Biochemist: The target is a ricin B lectin domain-containing protein from Pleosporales: MANFNSSFWYHLYVNQNEKAGLSGTNLYNNNNTTGAVFFTTFSTDDSAQRWQWYGVTSTTYVLRCKEGGPNAFLSTKFEPKESTPGQTQALMVRGNVSDDSVFWEVSPWGDGTFFLDNSENGTSWHLEKKGNGLLTLSSNITAPRPGQRWSFKAIEPINDAAFSTIDVRITKLIMLS

The starting design is a 77-residue minibinder: MKFRKFFFKVSKENREAAKKVINFLYLKIGEEYMGLDDIFKLEADPDGSTLSIADEFDFEKLSPEIREVIKKHAKEI

Folding the sequences together gives this model.
């Protein structure tokens, strides 16, 4: 069971390749509601590669990145055109969230790496970095595929009080469910 | 499928340029296309990142600003 310190920035990577890591963006669509997420070369000063695991229950986390700010969350988006799970895009969502797409659970593969499940998509889908570098939820989950073998390295303390709390709307949603 | 490839050598300027291009592709073009895998891929290596855009993709669908960012910050390989 992973046990994250919510007061630290983490570097998130797959297949034990910490030279590239998960990067959130601060450049959003015209409505300022969604942003891309992808892998970039590791950098000691890239705020887009600094992620906070914010525990919201004993088993569930929200992921925020330093560049995206305290109100932008790693999420999923199910489009009507993507009616098959496993084609669900992972992305950053800014603002108030009214569904479970921002909630993640982390489970061990048993080889020192972990898989991530999104509460909206359920346990039959794992977060995967595809061979083309994009992130999706995959239904091919019977073995620890390279892009599903997540690792997390604590990098530095969070010194921004804005990240010490989470939006009350998200907290109320969790408390009512 | 054939791809046009653009290499962004590792640097602070090129990293920000690549983020801008990738956000455009994900958000603006991705809203119109099923399966972003068919349109582009991004590979991150220690010396930089390679953006591959499908050869059949209509490059005019990129805004003039995005095309200039690619021209200024990447080398087609």
């Amino acid at each position: 069971m992973a046990n994250f310190n919510s007061s630290f920035w983490y570097h998130l990577y797959v297949n034990q390749n910490e030279k590239a890591g998960l990067s959130g963006t601060n450049l959003y669509n015209n409505n300022n509601t969604t942003g891309a997420v992808f892998f970039t070369t590791f950098s000691t000063d890239d705020s887009a590669q600094r992620w906070q695991w914010y525990g919201v229950t004993s088993t569930t986390y929200v992921l925020r990145c330093k560049e995206g700010g305290p109100n932008a969350f790693l999420s999923t988006k199910f489009e009507p055109k993507e009616s098959t799970p496993g084609q669900t895009q992972a992305l950053m969502v800014r603002g108030n969230v009214s569904d479970d797409s921002v909630f993640w659970e982390v489970s061990p593969w048993g080889d020192g790496t972990f898989f991530l499940d999104n509460s909206e998509n359920g346990t039959s889908w794992h977060l995967e970095k595809k061979g083309n570098g994009l992130l999706t939820l995959s239904s091919n989950i019977t073995a620890p595929r390279p892009g599903q073998r997540w690792s997390f390295k604590a990098i530095e303390p969070i010194n921004d009080a804005a990240f010490s709390t989470i939006d009350v709307r998200i907290t109320k949603l969790i408390m009512l469910s | 499928m054939k791809f046009r490839k653009f290499f962004f050598k590792v640097s602070k300027e090129n990293r920000e340029a690549a983020k801008k291009v990738i956000n455009f592709l994900y958000l603006k073009i991705g809203e119109e296309y099923m399966g972003l895998d068919d349109i582009f891929k991004l590979e991150a290596d220690p010396d930089g990142s390679t953006l591959s855009i499908a050869d059949e993709f209509d490059f005019e669908k990129l805004s003039p600003e995005i095309r200039e960012v690619i021209k200024k910050h990447a080398k087609e390989i």

How does it sit?

Structural biologist: Its first helix lies across the target's Phe38 and the loops around Leu27 and Ala36, while its second strand runs past the target's Asn132 and Thr41. Every structure and outcome here is computed, not measured.

Biochemist: The first trial pairs R15M with E31R. What happens?

Structural biologist: On the first helix, binder Arg15 hydrogen-bonds to the target's Ser43 and forms salt bridges with Asp45 and Asp46, while binder Glu31 has no lasting contact. Predicted binding is reduced. No reliable pose emerges. Losing the charge beside those aspartates is a plausible cause, but this trial cannot separate the mutations.

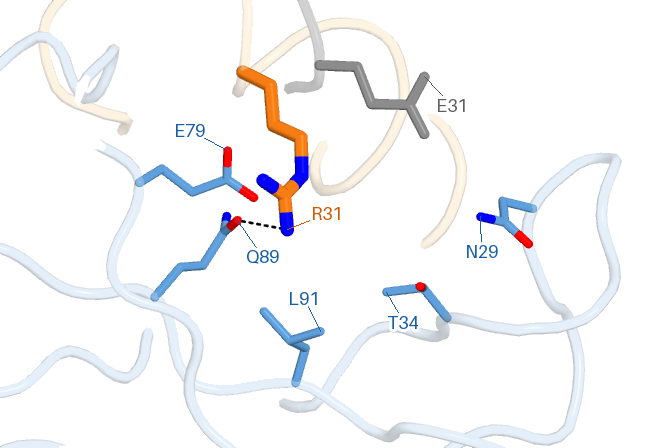
E31R near target Asn29, Thr34 and Glu79, with the old side chain gray, the new one orange and target residues blue. The close-ups each come from a single predicted structure, whose polar contacts are dashed; the text counts only contacts that most of the models share.

Biochemist: And E31R alone?

Structural biologist: It replaces that same unengaged glutamate, and predicted binding is essentially unchanged. The arginine finds no steady partner either, which points to R15M as the earlier problem.

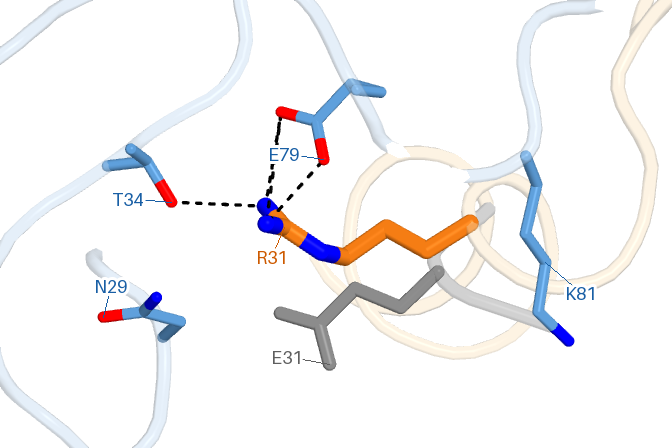
E31R with target Asn29, Thr34, Glu79 and Lys81.

Biochemist: What about I22V with F40L?

Structural biologist: Binder Ile22, on the helix, rests on target Phe38, and Phe40, on the second strand, rests on target Leu134. Predicted binding is improved, so this becomes the working design. Both smaller residues keep those partners, and target Leu134 gains binder Leu42 while losing Tyr26. Trimming may let the hydrophobic surfaces fit more closely, though neither mutation can be credited alone.

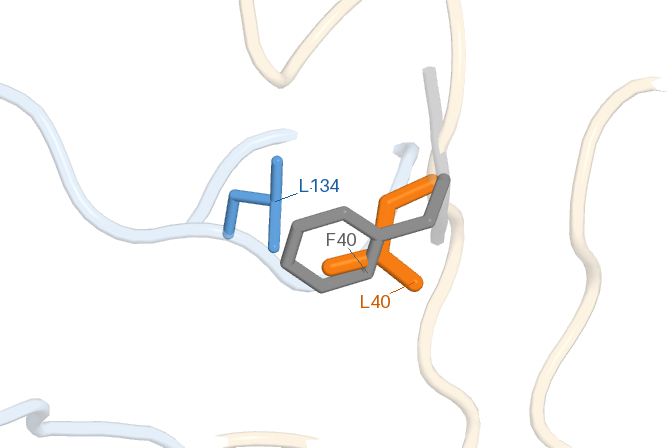
F40L beside target Leu134.

Biochemist: What does Y26M do?

Structural biologist: The helix's Tyr26 lies against target Ala36 and hydrogen-bonds to the backbone of target Ala90. With methionine, predicted binding is improved, and the mutation is kept. Met26 retains the Ala36 contact without the hydrogen bond, so a flexible, nonpolar chain may fit here better than a rigid ring.

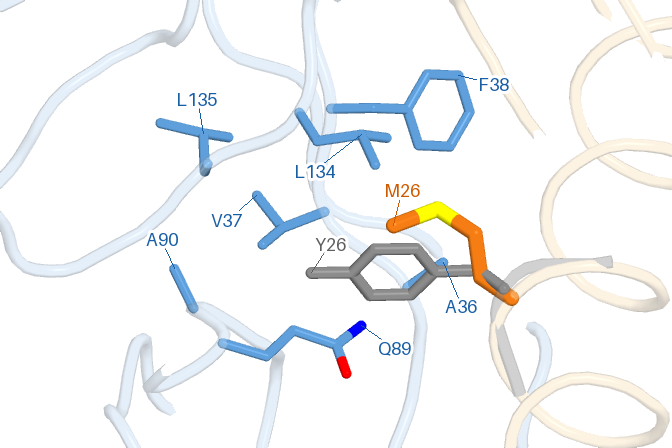
Y26M among target Ala36, Phe38, Ala90 and Leu134.

Biochemist: Then P46E with S49L?

Structural biologist: The binder's loop residue Pro46 touches target Lys19, and Ser49, on the third strand, grazes target Thr41. Together the mutations leave predicted binding improved, and both join the working design. Glu46 still touches that lysine, now offering an opposite charge, while Leu49 brushes target Phe38, Phe39 and Thr41. Binder Val10 and the Gly48 backbone also engage Thr41, and binder Lys19 meets target Thr25. Either charge pairing or closer seating could explain the gain.

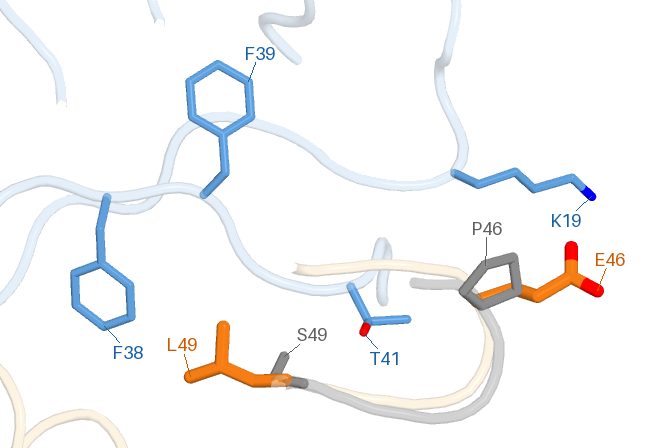
P46E and S49L with target Lys19, Phe38, Phe39 and Thr41.

Biochemist: How do N23Y and A44N fare together?

Structural biologist: The helix's Asn23 hydrogen-bonds to target Thr25 and the Ala36 backbone, and packs against Tyr28 and Ala36. Binder Ala44, on the second strand, touches target Thr40. Predicted binding is sharply reduced. Tyr23 trades those hydrogen bonds for one to the target's Tyr28 backbone, and Asn44 adds contact with target Ala20. Losing the asparagine's bonds may be the cost, though position 44 could contribute.

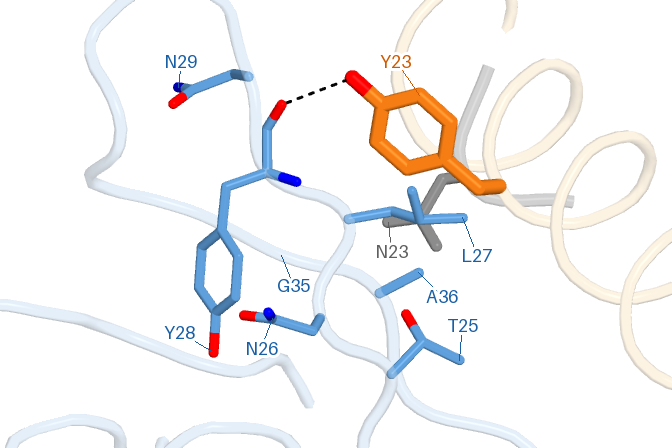
N23Y with target Thr25, Leu27, Tyr28 and Ala36.

Biochemist: What about reversing a charge with K20E?

Structural biologist: Lys20, on the helix, only skims target Tyr28, yet predicted binding is greatly reduced. Glu20 just reaches target Leu27, the binder shifts, and its Arg15 loses the Ser43 hydrogen bond and its packing against Asp46. Local contacts do not explain this well; extra negative charge near the target's acidic patch might.

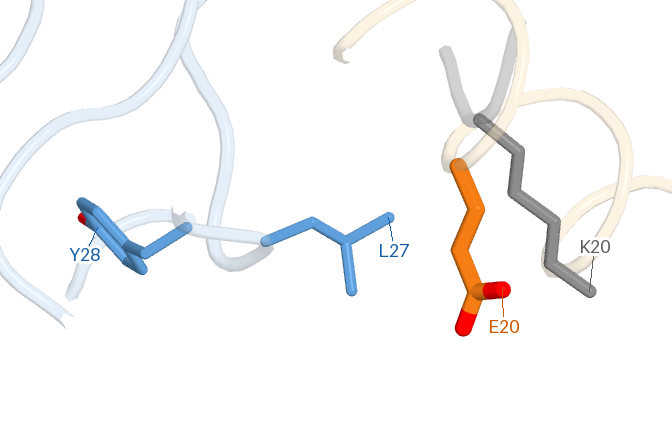
K20E beside target Leu27 and Tyr28.

Biochemist: And K19I with L36I?

Structural biologist: Binder Lys19, on the helix, touches target Thr25 and forms salt bridges with Asp46 and Glu67. Binder Leu36, in a loop, rests on target Leu134. The pair leaves predicted binding much reduced. Ile19 packs against target Thr25, Leu27 and Phe38, while Ile36 only grazes target Gln89. Binder Arg15 picks up Glu67, but it and Asn23 each lose a hydrogen bond. Hydrophobic contact probably cannot replace the lysine's salt bridges, although L36I may share the blame.

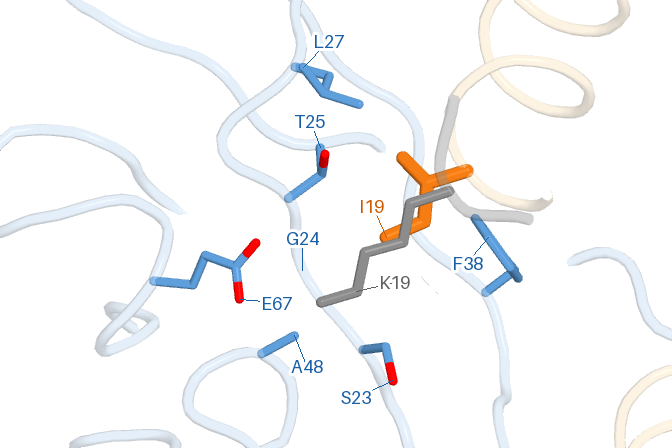
K19I with target Thr25, Leu27, Phe38 and Glu67.

Biochemist: What follows from L42I?

Structural biologist: Leu42, on the second strand, contacts target Phe38 and Leu134 and makes a backbone hydrogen bond with Asn132. Predicted binding is about the same, so leucine stays. Isoleucine preserves all those contacts, as suits a similarly sized aliphatic residue, and binder Leu49 settles against target Phe38 and Thr40 without evident benefit.

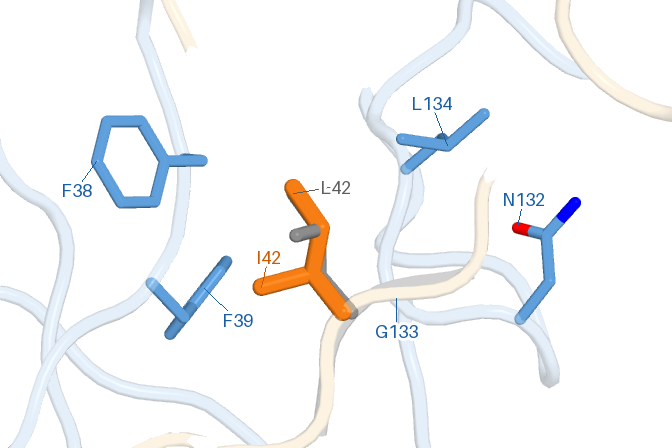
L42I with target Phe38, Asn132 and Leu134.

Biochemist: Suppose N23D comes with L49V?

Structural biologist: Binder Asn23 has its hydrogen bonds to target Thr25 and Ala36, while Leu49 touches the target's Phe38 strand only lightly. Here predicted binding is heavily reduced. The binder has no convincing placement. Aspartate keeps asparagine's shape but adds charge and cannot donate hydrogen bonds. Both replacements at 23 thus remove the amide, which suggests it matters, but neither appears alone.

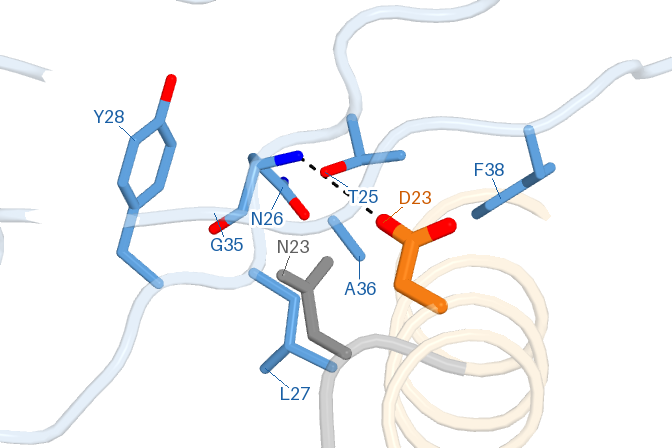
N23D with target Thr25, Tyr28 and Ala36.

Biochemist: What does V22W give?

Structural biologist: Binder Val22 sits against target Phe38. With tryptophan, predicted binding is strongly reduced. Trp22 reaches target Leu134 as well and hydrogen-bonds to the Val37 backbone, but the pose moves and binder Leu42 loses Phe38. The ring seems too bulky for a spot that accommodates valine or isoleucine.

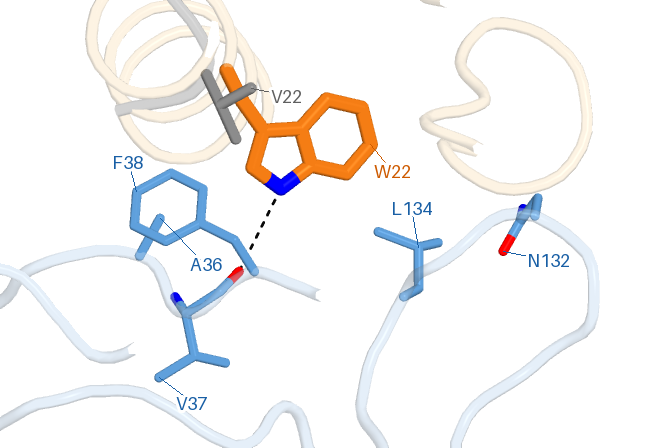
V22W with target Val37, Phe38 and Leu134.

Biochemist: And G30L?

Structural biologist: Gly30, in the first helix, has no consistent target contact. Predicted binding is improved, and the working design takes the leucine. Leu30 packs against target Leu91, and binder Leu27 gains target Thr34, although binder Lys19 leaves Thr25. The new side chain probably covers an unused hydrophobic spot, and it may also steady the helix, as leucine generally does relative to glycine.

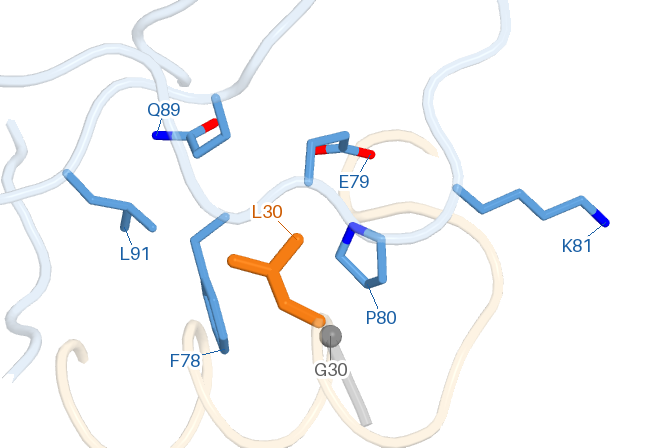
G30L with target Phe78, Gln89 and Leu91.

Biochemist: How about R15K?

Structural biologist: Binder Arg15 still engages target Ser43, Asp45 and Asp46. Predicted binding is drastically reduced. No dependable pose is found, as in the methionine trial. Since lysine keeps the charge, the site likely needs arginine's reach and its flat guanidinium group, which can bond to several partners at once.

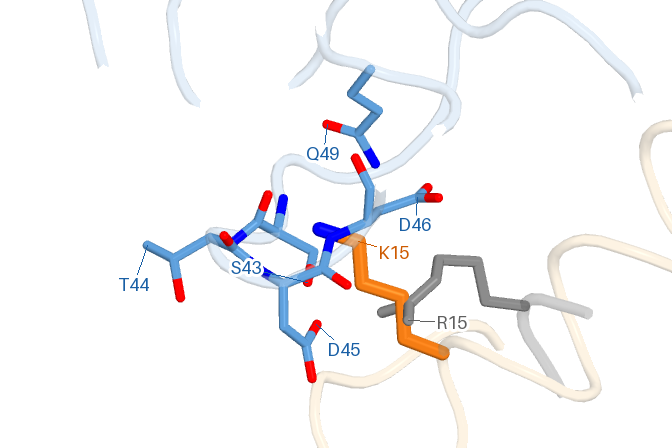
R15K laid onto the working design's pose, with target Ser43, Asp45 and Asp46.

Biochemist: What happens with L42Y?

Structural biologist: In the current working design, binder Leu42's only steady contact is its backbone bond to target Asn132. Tyrosine leaves predicted binding greatly reduced. It keeps that bond, packs against target Phe38, Gly133 and Leu134, and hydrogen-bonds to the Gly133 backbone. These added contacts do not explain the loss; crowding or burial of a polar group might.

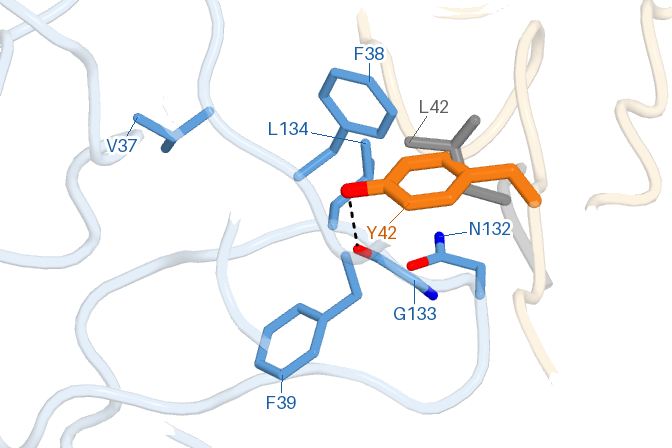
L42Y with target Phe38, Asn132, Gly133 and Leu134.

Biochemist: And L42H?

Structural biologist: It replaces the same leucine, held by its backbone to target Asn132. Predicted binding is reduced, though less than with tyrosine. His42 keeps that bond, touches target Phe38 and Gly133, and hydrogen-bonds to the Phe39 backbone, while the binder's Leu36 and Asp37 rearrange their contacts. Taken with isoleucine and tyrosine, this suggests the site prefers an aliphatic chain to a polar ring.

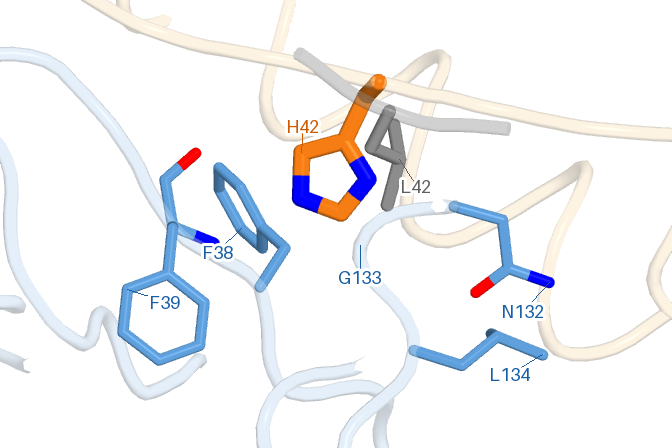
L42H with target Phe38, Phe39, Asn132 and Gly133.

Biochemist: Which design comes out best overall?

Structural biologist: The one carrying I22V, Y26M, G30L, F40L, P46E and S49L. Its predicted binding is greatly improved over the start, and its interface is modelled with confidence.

Its sequence is: MKFRKFFFKVSKENREAAKKVVNFLMLKILEEYMGLDDILKLEADEDGLTLSIADEFDFEKLSPEIREVIKKHAKEI

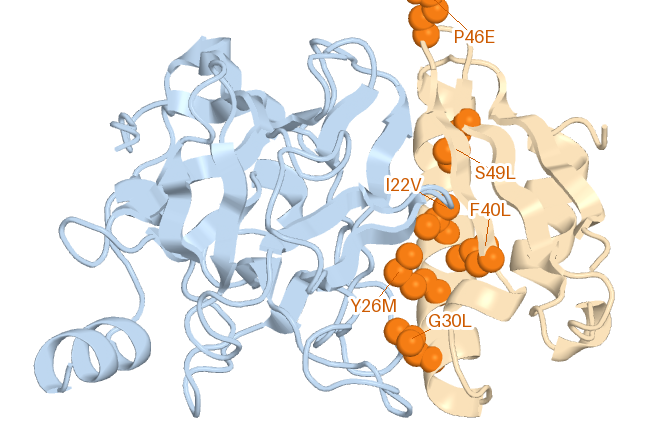
The final complex, with the target pale blue, the binder pale orange and side chains that differ from the start as orange spheres.

Biochemist: So what does this target want from a binder?

Structural biologist: The predictions favor positive charge facing its acidic patch: arginine specifically at binder position 15, against target Ser43, Asp45 and Asp46, and probably lysine at 19, against Asp46 and Glu67. Asparagine at 23 appears to suit target Thr25 and Ala36.

Further along the helix they favor moderately sized nonpolar side chains: valine at 22 on target Phe38, methionine at 26 on Ala36 and leucine at 30 on Leu91. Position 42 takes leucine or isoleucine, with its backbone bonded to target Asn132. Glutamate at 46 forms a salt bridge with target Lys19 in the final model, although its benefit, like that of Val22, Leu40 and Leu49, is seen only in combination.

They disfavor replacing Arg15, even with lysine, and placing glutamate at 20, tryptophan at 22 or polar rings at 42. Those bulky residues add contacts yet reduce predicted binding, so fit appears to matter more than touching more of the target.